Substitutions in an antibody Fv directed at a Bacillales beta-lactamase-related protein

The target is a beta-lactamase-related domain-containing protein from Bacillales.

Target sequence: MATCSTWMYKGISPSVFRALQQVGRRQGFAIPNTASGKFTISVVSMNVGFQYAWDTNAQTLLLQCDNKPMLLGCGTIKSFADKIIAESGGKPG

Starting Fv, with VH and VL each numbered sequentially: VH: QVQLVQSGAEVKKPGASVKVSCKASGYLPLLYVYNWMRQAPGQGLEWMGWILRFFRIPKYADKFQGRVTFTLDTSISTAYMELSRLRSDDTAVYYCARFPDEGIPDDYWGQGTLVTVSS VL: DVVMTQSPLSLPVTLGQPASISCRSSQSLLNSNGNTYLHWYLQKPGQSPQLLIYKASNRFSGVPDRFSGSGSGTDFTLKISRVEAEDVGVYYCMQNVQDPPTFGQGTKLEIK

The two are predicted to dock like this:
Amino acid sequence: MATCSTWMYKGISPSVFRALQQVGRRQGFAIPNTASGKFTISVVSMNVGFQYAWDTNAQTLLLQCDNKPMLLGCGTIKSFADKIIAESGGKPG
Amino acid sequence: QVQLVQSGAEVKKPGASVKVSCKASGYLPLLYVYNWMRQAPGQGLEWMGWILRFFRIPKYADKFQGRVTFTLDTSISTAYMELSRLRSDDTAVYYCARFPDEGIPDDYWGQGTLVTVSS
Amino acid sequence: DVVMTQSPLSLPVTLGQPASISCRSSQSLLNSNGNTYLHWYLQKPGQSPQLLIYKASNRFSGVPDRFSGSGSGTDFTLKISRVEAEDVGVYYCMQNVQDPPTFGQGTKLEIK
Repeated sequence: MATCSTWMYKGISPSVFRALQQVGRRQGFAIPNTASGKFTISVVSMNVGFQYAWDTNAQTLLLQCDNKPMLLGCGTIKSFADKIIAESGGKPG
Repeated sequence: QVQLVQSGAEVKKPGASVKVSCKASGYLPLLYVYNWMRQAPGQGLEWMGWILRFFRIPKYADKFQGRVTFTLDTSISTAYMELSRLRSDDTAVYYCARFPDEGIPDDYWGQGTLVTVSS
Repeated sequence: DVVMTQSPLSLPVTLGQPASISCRSSQSLLNSNGNTYLHWYLQKPGQSPQLLIYKASNRFSGVPDRFSGSGSGTDFTLKISRVEAEDVGVYYCMQNVQDPPTFGQGTKLEIK
């Protein structure tokens, strides 16, 4: 079920994507080593699901939260995503 | 590595409140969970609840609902537990802790804060 | 709530001898992700609990290899191959497969 708007991030070079995967591992989640896919952040029995598509030529990443607990707003989840992207060297679109 | 340093021991009268702090040093992931525990003298460990750092979402154990509040001051990497309307059976050592979860195994406990409630 | 039952509750042991502590849960601690959320802690006198074994059988960083955990489902065992004086304290099993996290009653290990 789609629960938030799709967000676009820029400057997602291969090295930034690898850094994003490393930052994710530090937060306890694994982003697949593929140009597109899904991943889930699980914490204290809450699940926040994402799907993504990375255009390596345009260096853009589309990210959508497609599963979330009712008490987490989309703006709050975007704030988390923005911070993770920034730590990895990417930029909000 | 995270270290959790708690505030010092407190002596309180019945009916008062106590606020215990838990300062984290070192790297804290955004999804860090502070658990609050207590241990009465000679007794086992009792979970009071957790607060999820980034999202500021608390969960309180049913027994403490209405008497306990968890808050955060992220500017100094500190979590707080406030327990109100203290009774003598609230005498315990209070801990903040991180438990193993889905990610990389991680477990840190504060040194504990003795709260004594006596008339 | 998941009830955690330890045995024995008191465990006097001669230095150098093995020790074994049992923990039984009222329901399976296996998560759908394939992990078993059963952990073992030692609380030495006057100290905070410290993690020994996580997810049933994994030794936590810095824990001596004389400690081992085993079991699955609802039945778990902590073993100490050779008890040393520093092993004195209260051992707890704990589950966090679901809220609330719950602890066993504790097993007090003493040198006799």

All structures and binding outcomes described here are computed predictions, and none has been measured.

Trial 1 introduces VH L52I in CDR-H2, and predicted affinity rises. Leucine rests against target Val43 alone, whereas isoleucine also reaches Val44 and Met46. Elsewhere, VH Leu31 loses a backbone hydrogen bond to target Gln27, and VH Phe55 leaves target Thr76. Since leucine and isoleucine are equal in size, the gain probably reflects a better shape for this hydrophobic patch. The variant becomes the parent, the best design so far, on which further substitutions are made.

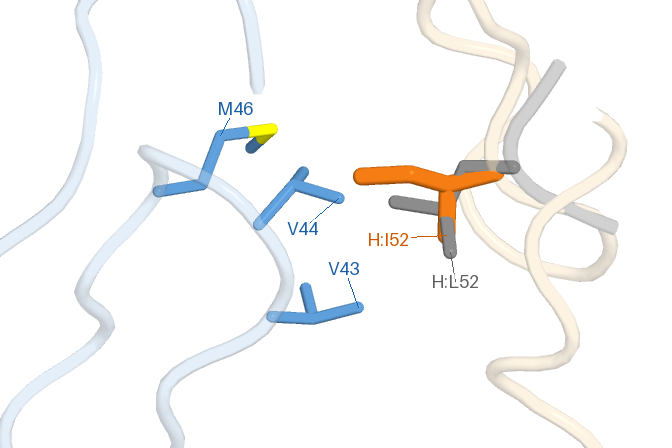
VH L52I, with the old side chain in gray, the new one in orange and target Val43, Val44 and Met46 in blue. Throughout, dashed lines are the polar contacts of just the one model drawn; the text goes by what most predictions agree on, which may be fewer bonds.

Trial 2 combines VH L30V in CDR-H1 with VH F55R in CDR-H2, and the predicted effect is strongly negative. In the parent, VH Leu30 lies against target Gln27, Phe80, Lys83 and Ile84 and makes a backbone hydrogen bond to Gln27, while VH Phe55 meets target Leu72 and Phe80. The variant cannot be placed reliably on the target. Shortening one hydrophobic side chain and charging another could both be costly, but their effects are not separable. The parent is retained.

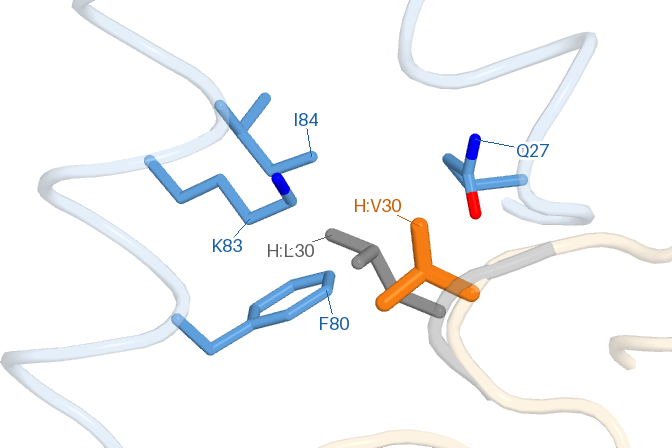
VH L30V with target Gln27, Phe80, Lys83 and Ile84.

With VH F55L alone in trial 3, predicted affinity falls sharply. The phenylalanine ring sits against target Leu72 and Phe80, but leucine only grazes Leu72 and Thr76. VH Ile52 and Ile57 also lose contacts, and gains at VH Tyr27, Pro29 and Phe54 do not compensate. Hydrophobicity alone appears insufficient here, with the reach and flat face of the ring probably mattering too. VH Phe55 stays.

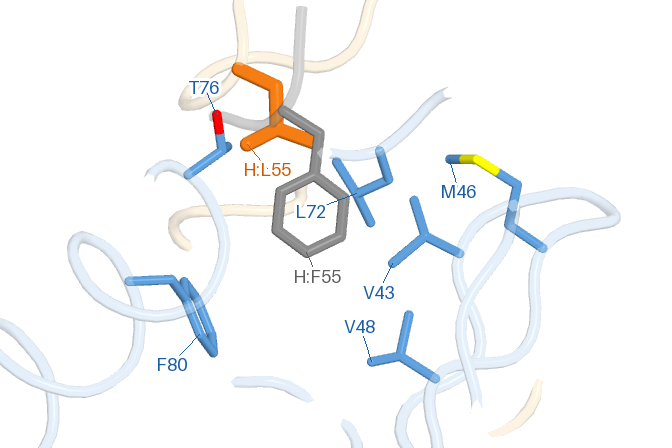
VH F55L with target residues including Leu72, Thr76 and Phe80.

Trial 4 pairs VH I57L in CDR-H2 with VL Y37M in CDR-L1, and the predicted effect is positive. VH Leu57 keeps the isoleucine's contact with target Leu72 but gives up Met46, and VL position 37 has no stable target contact before or after. VH Phe54, Phe55 and Ile104 gain contacts with target Lys83, Thr76 and Gly28, respectively, while VH Ile52 loses target Met46. The benefit may come from a resettling of the loops, and neither substitution can be credited alone. Both enter the parent.

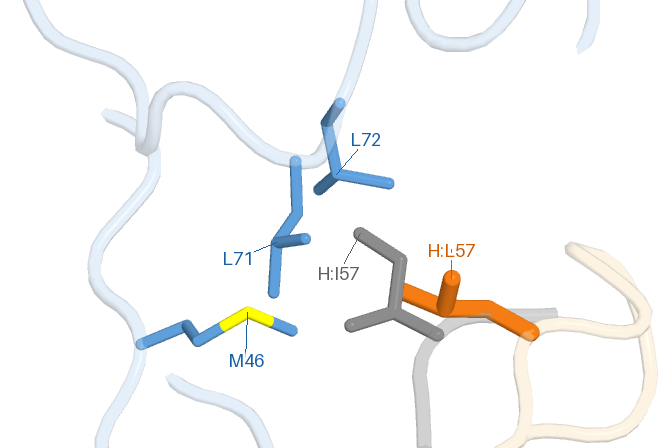
VH I57L with target Met46, Leu71 and Leu72.

In trial 5, VH F54H in CDR-H2 accompanies VL Q98T in CDR-L3, and predicted affinity falls. Histidine preserves the phenylalanine's contacts with target Ser79, Phe80 and Lys83 and adds a hydrogen bond to the Phe80 backbone. VL Thr98 loses the glutamine's faint contact with target Ser45, and VH Ile104 parts from target Gly28. A smaller, more polar ring may suit this helix less well despite the hydrogen bond, although the VL substitution could contribute. Neither is kept.

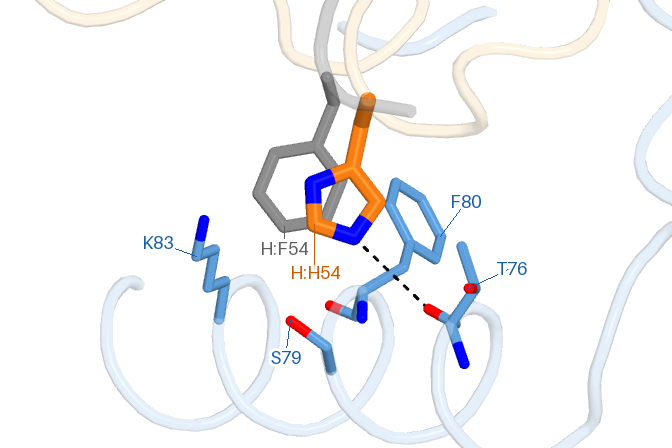
VH F54H with target Thr76, Ser79, Phe80 and Lys83.

Trial 6, VH P29S in CDR-H1, leaves predicted affinity essentially unchanged. Proline and serine both just brush target Arg26 and Gln27, which suggests that the interface depends little on the rigid proline ring. The parent keeps its proline.

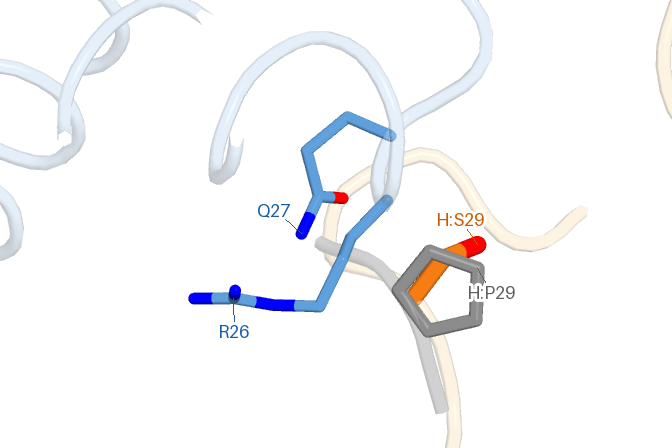
VH P29S with target Arg26 and Gln27.

Trial 7 makes VH E102Q in CDR-H3 and VL D99T in CDR-L3, with a neutral predicted effect. Glutamine keeps the glutamate's contact with target Ser42 and adds a hydrogen bond to it. VL position 99 exchanges a glancing contact with target Ser45 for one with Val44. Neither negative charge seems essential, and the added hydrogen bond brings no evident net benefit. The pair is not carried forward.

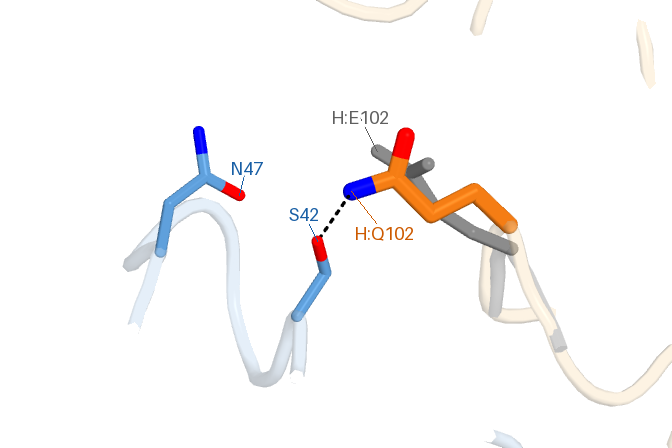
VH E102Q with target Ser42 and Asn47.

VH F54A, in trial 8, has a large negative predicted effect. Phenylalanine covers target Ser79, Phe80 and Lys83, whereas alanine holds no lasting contact. The Fv shifts on the target, separating VH Leu30 from target Lys83 and VH Ile104 from target Gly28. The ring therefore appears to anchor the Fv against this helix, and it remains in the parent.

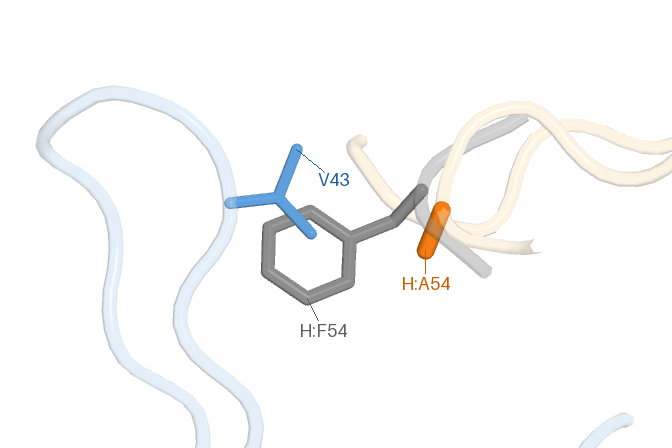
VH F54A with target Val43, the old binder superimposed on the new pose.

Trial 9 brings together VH W50L and F55L in CDR-H2 and VL V97N in CDR-L3, and predicted affinity falls steeply. VH Leu50 still meets target Val44, as tryptophan does. VH Leu55 keeps target Leu72 but loses Thr76, and VL Asn97 loses the valine's marginal contact with target Ser45. The result agrees with the cost of VH F55L alone, but the share of each substitution is unknown. All three are discarded.

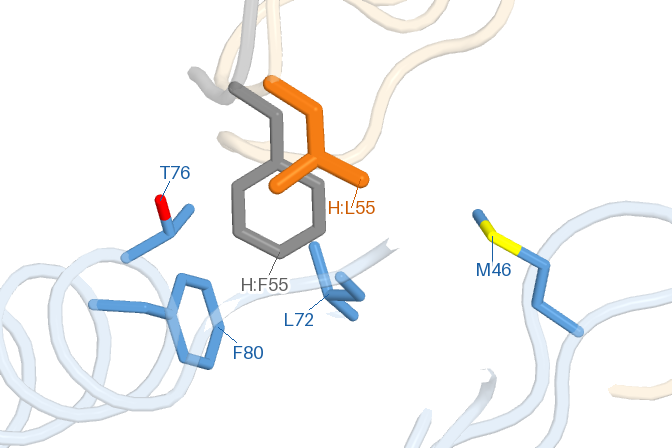
VH F55L with target Met46, Leu72, Thr76 and Phe80.

Trial 10 tests VH F54I, and predicted affinity falls by a wide margin. Isoleucine retains target Phe80 and Lys83 but not Ser79, and VH Ile104 loses target Gly28. Together with the alanine and histidine variants, this suggests that the helix surface prefers a broad, nonpolar aromatic ring, which a branched aliphatic side chain cannot reproduce. The parent stands.

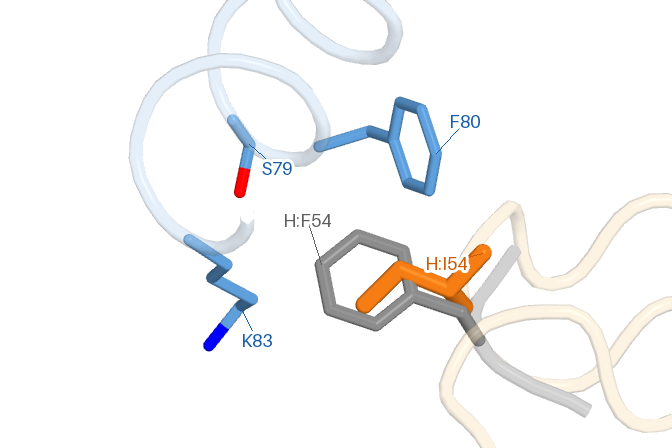
VH F54I with target Ser79, Phe80 and Lys83.

For trial 11, which combines VH V33W in CDR-H1, VH F54E and VL Q98L, the predicted effect is strongly negative. In the parent, these positions respectively contact target Val44, cover the helix around Phe80 and skim Ser45. No dependable arrangement of the complex emerges for the variant. Crowding by tryptophan and a charge beside target Phe80 are both plausible causes, though neither is isolated. None of the substitutions is kept.

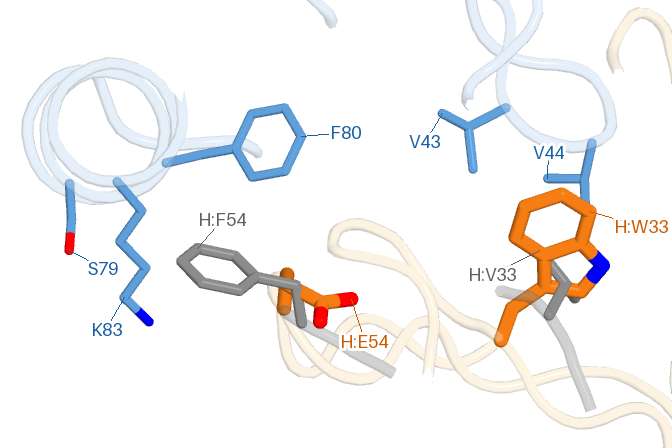
VH F54E and V33W with target Val43, Val44, Ser79, Phe80 and Lys83.

With VL V97S in trial 12, predicted affinity holds steady. Valine lies at the edge of contact with target Ser45, and the serine variant forms a backbone hydrogen bond to that residue. Such a bond may do little more than replace one to water. The parent retains valine.

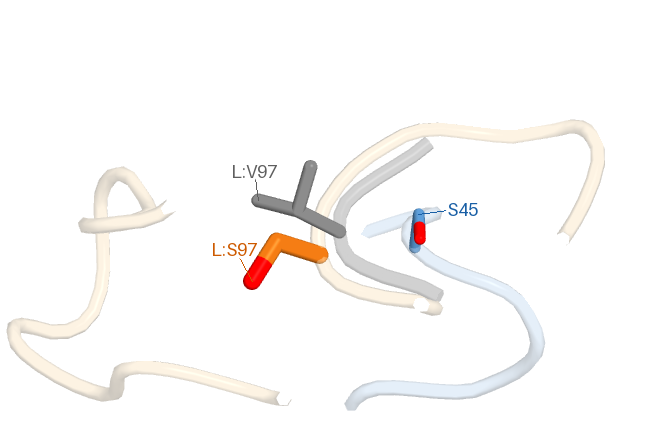
VL V97S with target Ser45.

Trial 13 makes VH I52V, and the predicted effect is negative. Valine keeps target Val43 and adds Met46, which VH Trp50 and Phe55 now also reach. However, VH Phe55 loses target Thr76, and VH Ile104 loses target Gly28. These mixed changes do not clearly explain the result. Because isoleucine is favored over both leucine and valine, the site probably benefits from its combination of length and branching near the backbone. VH Ile52 stays.

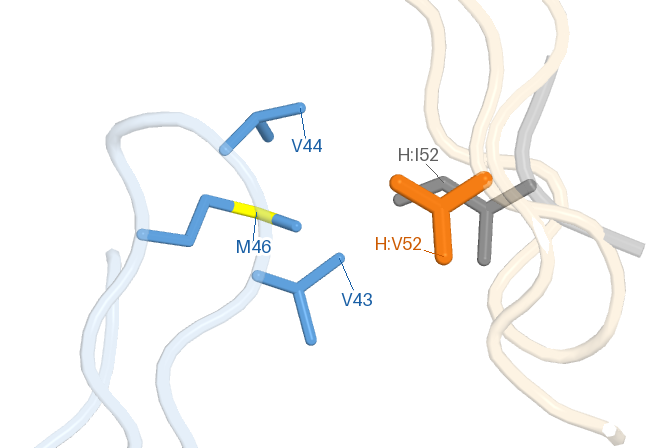
VH I52V with target Val43, Val44 and Met46.

When trial 14 joins VH G103V in CDR-H3 with VL D99R, predicted affinity falls. Valine firms up the glycine's slight contact with target Gly28, while arginine grazes target Val44 and Met46 in place of Ser45. VH Phe55 gains target Met46, but VH Phe54 loses target Lys83. Either reduced backbone freedom in CDR-H3 or the charge reversal in CDR-L3 could be responsible. The parent is unchanged.

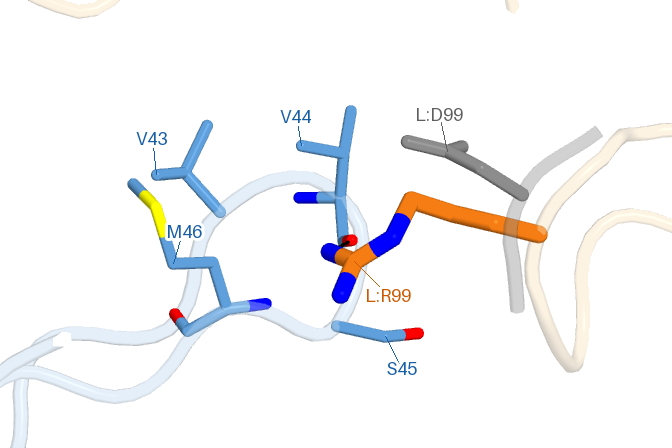
VL D99R with target Val43, Val44, Ser45 and Met46.

Trial 15 introduces VH V33A in CDR-H1, VH I104F in CDR-H3 and VL P101F in CDR-L3, and predicted affinity rises. Alanine loosens the valine's contact with target Val44, and VH Phe104 lies against target Gln27 and Gly28, as isoleucine does. VL Phe101 reaches target Ser45, where proline has no consistent contact, and VH Trp50 gains target Met46. The new rings may fill the interface more fully, with alanine making room, but the individual contributions are unresolved. All three pass into the parent.

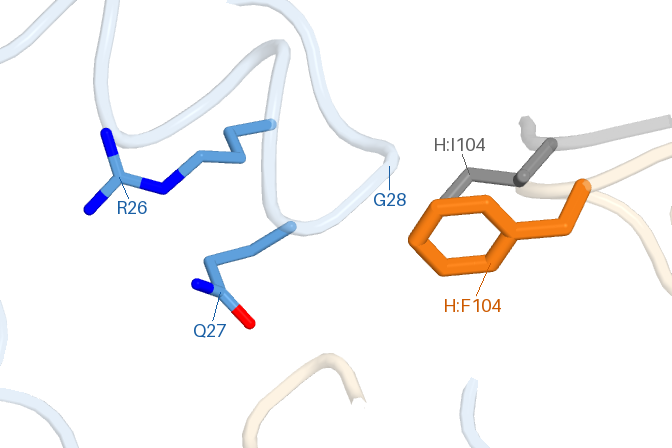
VH I104F with target Arg26, Gln27 and Gly28.

Trial 16 applies VH F55L and VL Q98E to this parent, with a negative predicted effect. VH Phe55 spans target Leu72, Thr76 and Phe80, whereas leucine holds only Thr76. VL Glu98 loses the glutamine's light contact with target Ser45. The reduced hydrophobic coverage fits the other VH Leu55 variants, although an effect of the added charge cannot be excluded. Neither substitution is adopted.

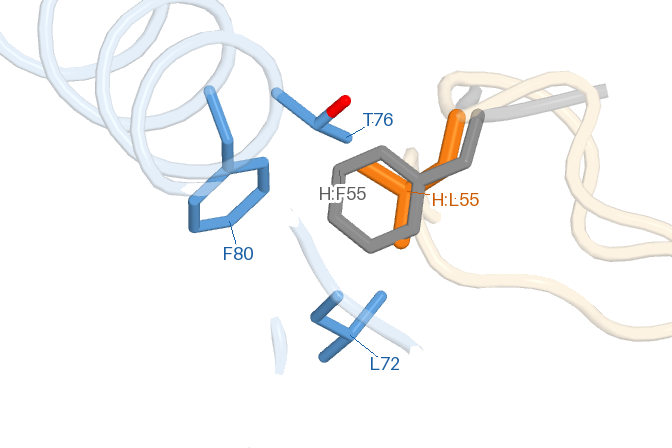
VH F55L with target Leu72, Thr76 and Phe80.

In trial 17, VH W50L is paired with VH G103L, and predicted affinity falls sharply. VH Leu50 keeps target Val44 but loses Met46, while VH Leu103 presses against target Gly28 and Phe29, where glycine only skims Gly28. Contacts appear elsewhere with target Ile41, Ser45 and Met46, but VH Glu102 leaves target Ser42, and VL Ser32 and Asn33 lose their hydrogen bonds to target Asn47. Removing bulk from one loop and adding it to another may unsettle the fit across both chains. The parent is retained.

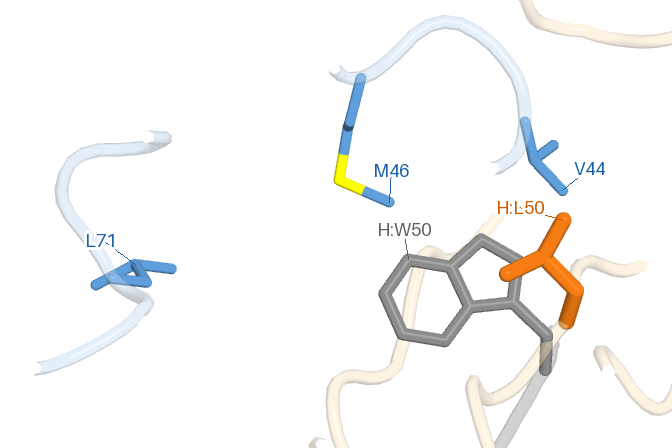
VH W50L with target Val44, Met46 and Leu71.

The best design overall is the trial 15 variant, which differs from the start by VH V33A, L52I, I57L and I104F and VL Y37M and P101F. Its predicted affinity is far above that of the starting Fv, and its interface is modelled with confidence.

Final Fv: VH: QVQLVQSGAEVKKPGASVKVSCKASGYLPLLYAYNWMRQAPGQGLEWMGWIIRFFRLPKYADKFQGRVTFTLDTSISTAYMELSRLRSDDTAVYYCARFPDEGFPDDYWGQGTLVTVSS VL: DVVMTQSPLSLPVTLGQPASISCRSSQSLLNSNGNTMLHWYLQKPGQSPQLLIYKASNRFSGVPDRFSGSGSGTDFTLKISRVEAEDVGVYYCMQNVQDPFTFGQGTKLEIK

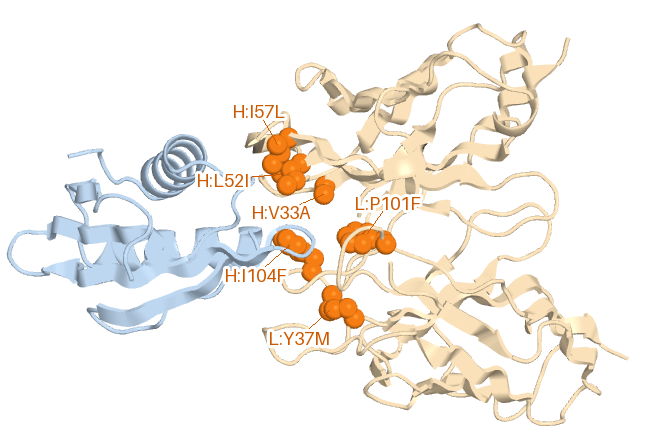
The final complex, with the target in pale blue, the Fv in pale orange and side chains that differ from the start as orange spheres.

Against this target, the predictions favor a largely hydrophobic interface carried by VH. The clearest preferences are for phenylalanine at VH 54, facing target Ser79, Phe80 and Lys83, and at VH 55, facing target Leu72, Thr76 and Phe80. Isoleucine is preferred at VH 52, beside target Val43. Evidence from combined substitutions, which is less direct, supports VH Leu30 against target Gln27, Phe80 and Lys83, VH Trp50 over target Val44 and Met46, and glycine at VH 103. It also supports VH Leu57 with VL Met37, and a small residue at VH 33 together with phenylalanines at VH 104 and VL 101, near target Gly28 and Ser45.

In the final model, hydrogen bonds link VH Tyr27 and the Leu30 backbone to target Gln27, and VL Ser32 and Asn33 to target Asn47, but variants that add bonds to target Ser42 or Ser45 show no predicted gain. The predictions favor keeping the CDR-H2 aromatic rings intact and avoiding small, aliphatic, polar or charged replacements at VH 54 and 55, along with, less certainly, added bulk at VH 33 and 103.